Scientist: The target is an IPExxxVDY family protein from Chitinophagia, with this sequence: MSGKLILDQDAINENDFEGSRILGISAPIKNYQFCILLNQYMGFEFRFNPDHEIALKRKNRTYYFSMYEGTEPTTSIQHFVYHNQFDGEYLLPELKHMDFIWWIRGEWIEDEKVNDILQTVRDIKGVQMVAELTPDQIKNKGHLIFE

The starting binder is an antibody Fv: VH: EVQLVQSGAEVKKPGASVKVSCKASGYDFTKRNIYWVRQAPGQGLEWIGEIVAIDGDTNFNEKFKSRATLTVDTSTSTAYLELSSLRSEDTAVYYCARDKSFNYWGQGTLVTVSS VL: DIQMTQSPSSLSASVGDRVTITCKASQNIYNELAWFQQKPGKAPKGLIYSASTLLSGVPSRFSGSGSGTDFTLTISSLQPEDFATYYCQQPYSSDRTFGQGTKVEIK

Computed backbone of the complex, before any changes:
Amino acid sequence: MSGKLILDQDAINENDFEGSRILGISAPIKNYQFCILLNQYMGFEFRFNPDHEIALKRKNRTYYFSMYEGTEPTTSIQHFVYHNQFDGEYLLPELKHMDFIWWIRGEWIEDEKVNDILQTVRDIKGVQMVAELTPDQIKNKGHLIFE
Amino acid sequence: EVQLVQSGAEVKKPGASVKVSCKASGYDFTKRNIYWVRQAPGQGLEWIGEIVAIDGDTNFNEKFKSRATLTVDTSTSTAYLELSSLRSEDTAVYYCARDKSFNYWGQGTLVTVSS
Amino acid sequence: DIQMTQSPSSLSASVGDRVTITCKASQNIYNELAWFQQKPGKAPKGLIYSASTLLSGVPSRFSGSGSGTDFTLTISSLQPEDFATYYCQQPYSSDRTFGQGTKVEIK
């Protein structure tokens, strides 16, 4: 029913994710608790943004997925952390084993910075796995776009 | 360069306690956890527990939970393992390591428990 | 508890040989597997984390593969300094468990 939107969405998704880094985290931790731990370790001041919840329609119901925004005091890099499930549905269904998705958006994101984030997150109590995800390999990455 | 330097060898009697230190350098001590592992003579590796350097929270192998104490001193970038109620089977080399994949290791501290 | 089983327990090999060591987890640990090298009287040295990522300074003749429950460490062309005991370890669960080790000896 939305074949033309699918084509346009693919082009839009590629532009929005250029230069981006995406992480997947497997951790059996509640979303608020995970963001508290991220703030403790990282200092990005992640906060829940109720105006930017992600809405996805499935059949005759709308599912809402929480998103947390973090900032850096000295860069223009944006940080968005999503809880990947709500009430039995997934924001990114191809990544059901990931509890959280972290979109790092910016023009220049150094590999050393991403590696430092990965190693720090790996040490967070309750984190089982963290991996960098290639945006081109995420079929539904358009679900991460909230504006 | 990441370095973990441990305190020297110890000889203890059964029932005593031992405290092993691990001084870290070459990185921001509060950004990474310290893990403790031991190796009995001729045996494999055994995880003891770990400590979060920034707040002192811990996680233990259940086998050691009642006898092991982990602490940190962030002002000296030093982690400590204290093991109490020592038995002869606690004779081992005790290692500290950084990262949950144990990417960097201390040189080891031999603890000998004998009558 | 996640049990880690290495095979073989020991092997004899010559310089230049291709050496393969396996590690099996008792449950799915995805890619969360590390490999270490330990020479007699020395501390372990990290080789690989996340199944296949080489640590800085590790020679390219070392490689890791696998996911899920079955993992492999390969040394493509064995060198004199590679005679050691090798361990796998899983950091996936809150209990950090090790394989029993594989001793690689000179034939």

How does it sit on the target?

Colleague: All structures and outcomes here are computed predictions, not measurements. Numbering runs sequentially along each chain, without an antibody scheme.

The Fv centres on a target helix. There, target Asp116 pairs with VH Lys31 and Arg32, target Arg122 with VL Glu32, and target Asp123 hydrogen-bonds to VH Asn33 and Tyr35. Alongside, VL Tyr30 and Tyr92 cover the target strand carrying Gln128 and Met129.

Scientist: What does the first round, VH K100M in CDR-H3, do?

Colleague: Predicted affinity falls sharply. The lysine lies against target Arg122 and hydrogen-bonds to the backbone of target Val127 and Gln128. Methionine has similar reach but no amino group to donate such bonds, which may be why the variant cannot be placed reliably.

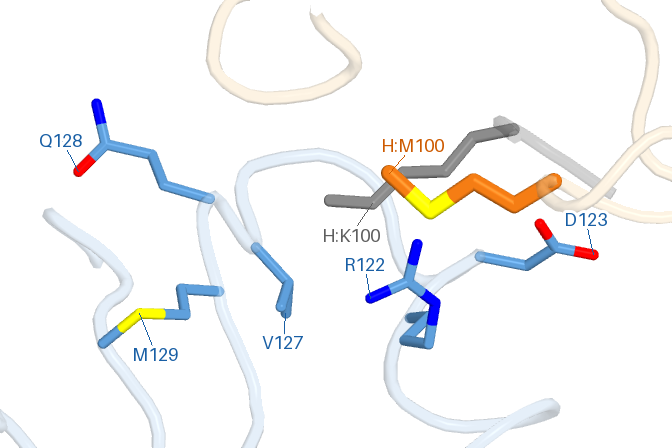
VH K100M is shown near target Arg122, Val127 and Gln128, with the old side chain gray, the new one orange and target residues blue. The close-ups each come from a single predicted structure, whose polar contacts are dashed; the text counts only contacts that most of the models share.

Scientist: What about VH Y35R + VH N103D + VL Y30S + VL Y49S?

Colleague: That variant is predicted to bind far more weakly, and its pose is uncertain. Three tyrosines disappear: VH Tyr35 bonded to target Asp123, VL Tyr30 rested on target His97 and Met129, and VL framework Tyr49 bonded to target Gln119, which VH Asn103 only grazed. Losing so much aromatic surface is plausibly costly, but no single substitution can be blamed.

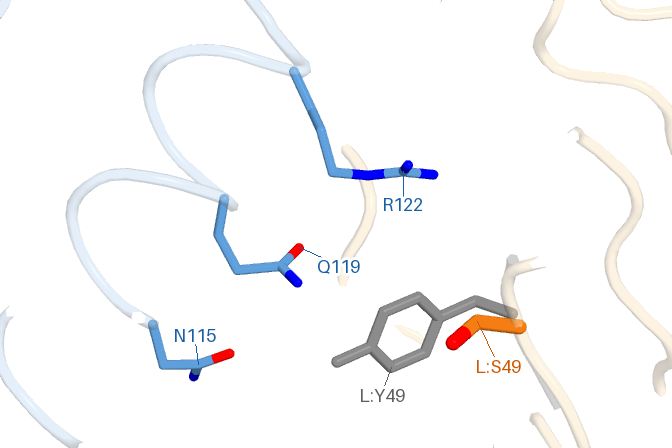
VL Y49S is shown with target Asn115, Gln119 and Arg122.

Scientist: And VH D99E, in CDR-H3?

Colleague: It is expected to reduce affinity greatly. VH Asp99 already sits near another negative charge, target Asp123. The longer glutamate may worsen the repulsion or crowd the site, though there is no dependable pose to confirm either.

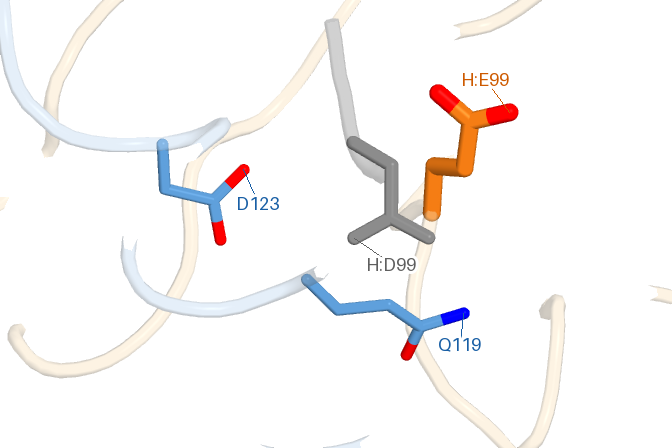
VH D99E is shown with target Gln119 and Asp123.

Scientist: How does VH K100Y fare?

Colleague: Predicted affinity falls steeply, leaving no trustworthy pose. Like methionine, tyrosine lacks the flexible, positively charged tip suited to the backbone carbonyls of target Val127 and Gln128. Both results suggest that packing alone cannot replace it.

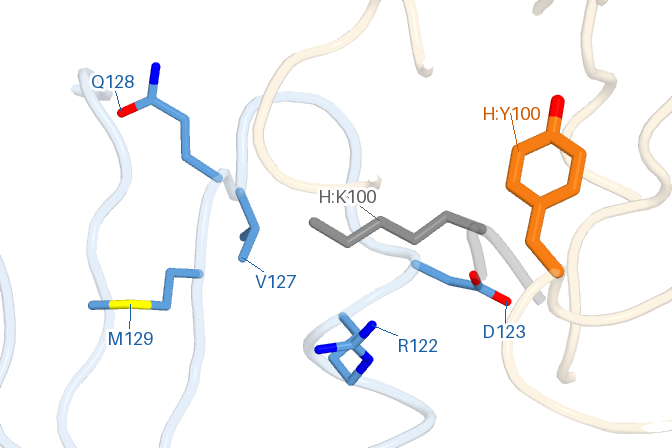
VH K100Y is shown with target Arg122, Asp123, Val127 and Gln128.

Scientist: What happens next door with VH S101T?

Colleague: It is predicted to bind more tightly and becomes the running best. Serine hydrogen-bonded to target Arg122, whereas threonine packs against that arginine and bonds to target Gln119. Its extra methyl probably lets one small residue do both jobs. Packing also appears between VH Tyr35 and target Asp123, and between VL Glu32 and target Arg122.

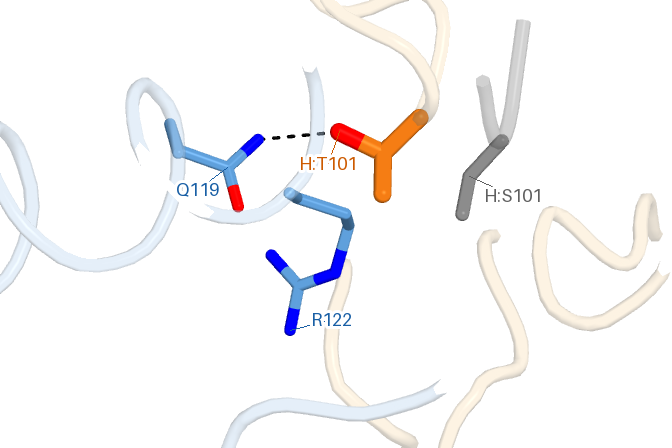
VH S101T is shown with target Gln119 and Arg122.

Scientist: On that background, what does VH D99H do?

Colleague: It is predicted to diminish binding severely, with no settled pose. Histidine removes the negative charge beside target Asp123, so repulsion alone cannot explain this position. Both histidine and glutamate are larger than aspartate, suggesting limited room or a role for aspartate in shaping the loop.

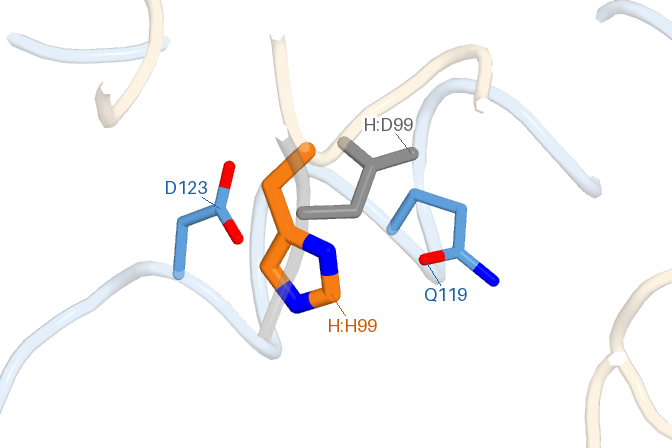
VH D99H is shown with target Gln119 and Asp123.

Scientist: What about VL N31Y, in CDR-L1?

Colleague: Predicted affinity is about the same, so asparagine stays. It only brushes target Met129, Val130 and Ala131, while tyrosine lies against Met129 and Ala131. However, the packing recently gained by VH Tyr35 and VL Glu32 disappears, perhaps cancelling the benefit.

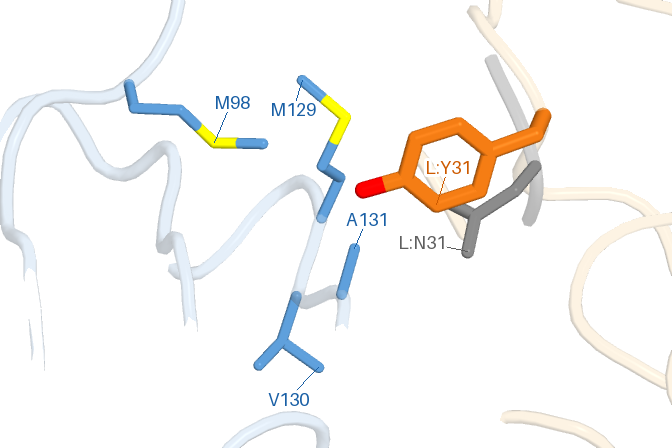
VL N31Y is shown with target Met129, Val130 and Ala131.

Scientist: And VH T101K?

Colleague: The variant is predicted to bind much more weakly than the running best and has no reliable placement. Threonine fitted against target Gln119 and Arg122. A long, positive lysine probably overfills that space and may repel the arginine.

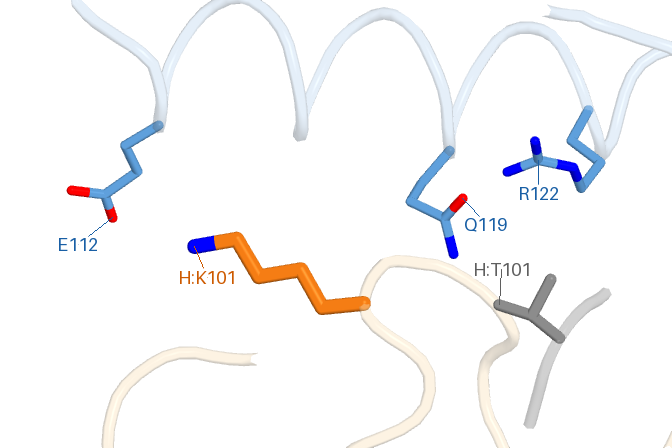
VH T101K is shown with target Glu112, Gln119 and Arg122.

Scientist: What comes of VH Y35D, in CDR-H1?

Colleague: It is expected to reduce affinity drastically. Tyrosine both hydrogen-bonds to target Asp123 and rests against it. The new pose is uncertain, but aspartate likely loses both interactions while bringing negative charge toward an acidic residue.

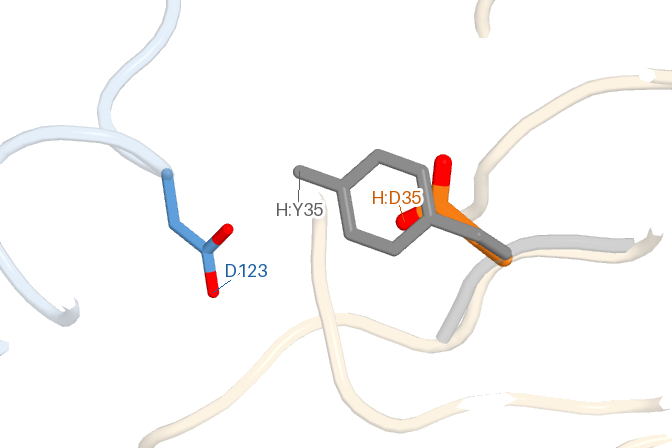
VH Y35D is shown with target Asp123.

Scientist: How about VL Y30W, in CDR-L1?

Colleague: Predicted affinity rises, and tryptophan joins VH Thr101 in the running best. It touches the same target residues as tyrosine, His97 and Met129, but its broader ring plausibly covers the imidazole and the nonpolar methionine more fully. The gain comes even though VH Tyr35 loses its packing against target Asp123.

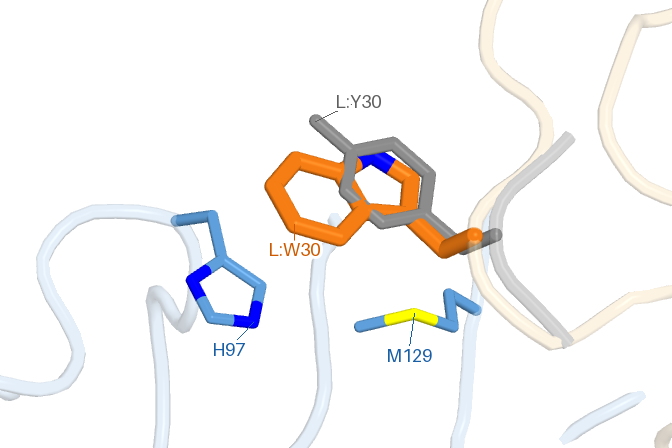
VL Y30W is shown with target His97 and Met129.

Scientist: What does VH I54V do in CDR-H2?

Colleague: Predicted binding hardly moves, and isoleucine is retained. Either residue sits against target Gln40, so the extra carbon seems dispensable. VL Pro91 also settles against target Arg122, without evident benefit.

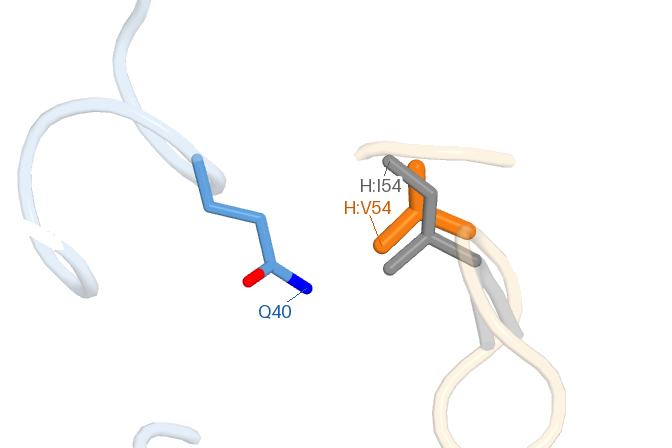
VH I54V is shown with target Gln40.

Scientist: And VL P91A, in CDR-L3?

Colleague: Expected affinity is essentially level, so the substitution is not carried forward. Proline skims target Arg122 and Gln128, and alanine skims only Gln128. Elsewhere, the backbones of VH Thr58 and Lys100 lose hydrogen bonds to target Lys125 and Asp123, respectively. VH Asp99 is also no longer close to target Asp123, which may offset those losses.

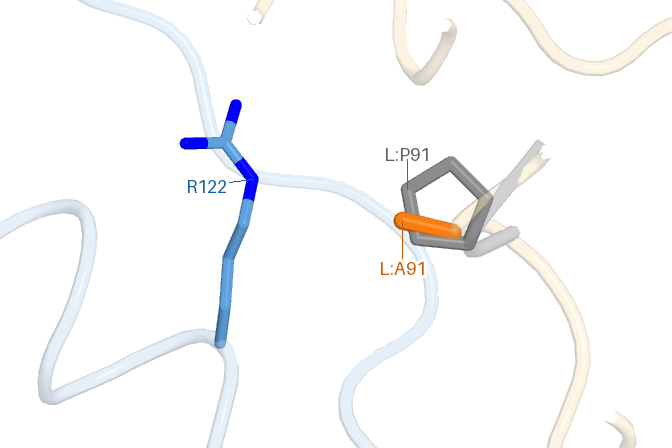
VL P91A is shown with target Arg122.

Scientist: What about the round with VH D28N + VH K31R + VL S94D + VL D95Y?

Colleague: Together they are predicted to boost binding, and all four enter the running best. By now VH Lys31, in CDR-H1, lacks its starting salt bridge and only grazes target Gln40, Tyr41 and Thr120. Arginine lies against target Tyr41 and hydrogen-bonds to the backbone of Tyr41 and Met42, which suits its flat group of several donors.

The other three positions make no lasting target contact before or after. Arginine is therefore the likeliest contributor, but no variant isolates it. VH Arg32 also gains packing against target Thr120, while the same two backbone bonds and like-charge contact vanish as in the previous round.

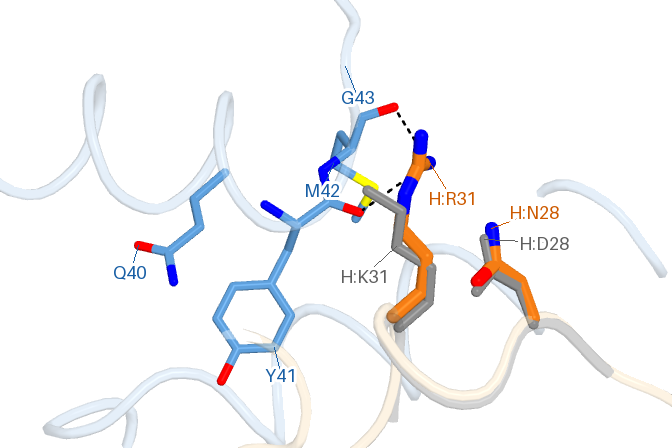
VH K31R + VH D28N are shown with target Gln40, Tyr41, Met42 and Gly43.

Scientist: How does VH I54V fare on this background?

Colleague: Predicted affinity again holds about steady, and isoleucine stays. Valine keeps the contact with target Gln40. VH Lys100 regains its backbone bond to target Asp123, but VH Arg31 stops packing against target Tyr41, possibly an even trade.

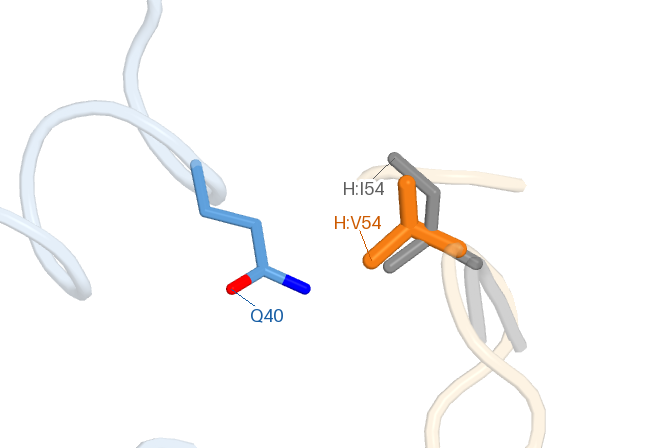
VH I54V is shown beside target Gln40.

Scientist: Which design is best overall?

Colleague: The one carrying VH D28N + K31R + S101T and VL Y30W + S94D + D95Y. It is predicted to bind far more tightly than the start, with a confidently modelled interface: VH: EVQLVQSGAEVKKPGASVKVSCKASGYNFTRRNIYWVRQAPGQGLEWIGEIVAIDGDTNFNEKFKSRATLTVDTSTSTAYLELSSLRSEDTAVYYCARDKTFNYWGQGTLVTVSS VL: DIQMTQSPSSLSASVGDRVTITCKASQNIWNELAWFQQKPGKAPKGLIYSASTLLSGVPSRFSGSGSGTDFTLTISSLQPEDFATYYCQQPYSDYRTFGQGTKVEIK

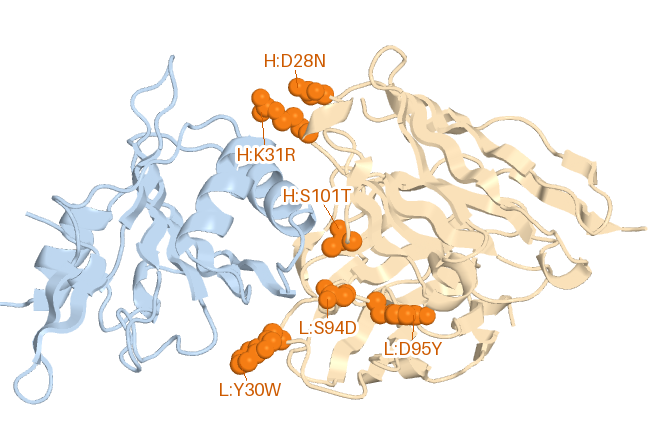
The final complex is shown with the target pale blue, the binder pale orange and side chains that differ from the start as orange spheres.

Scientist: So what does this target want from a binder?

Colleague: The predictions favor a closely fitted CDR-H3 against the target helix: aspartate at VH 99, lysine at VH 100 to reach the target backbone, and a compact threonine at VH 101. They favor keeping VH Tyr35 as a donor to target Asp123, and a broad aromatic at VL 30 over target His97 and Met129. The best design also retains salt bridges from VH Arg32, VH Asp57 and VL Glu32 to target Asp116, Lys125 and Arg122, respectively. Arginine at VH 31 looks useful, though it is supported only in combination.

VH 54, VL 31 and VL 91 tolerate the substitutions tried, without gain. The predictions argue against larger residues at VH 99, uncharged replacements at VH 100, a long positive side chain at VH 101, and an acid at VH 35.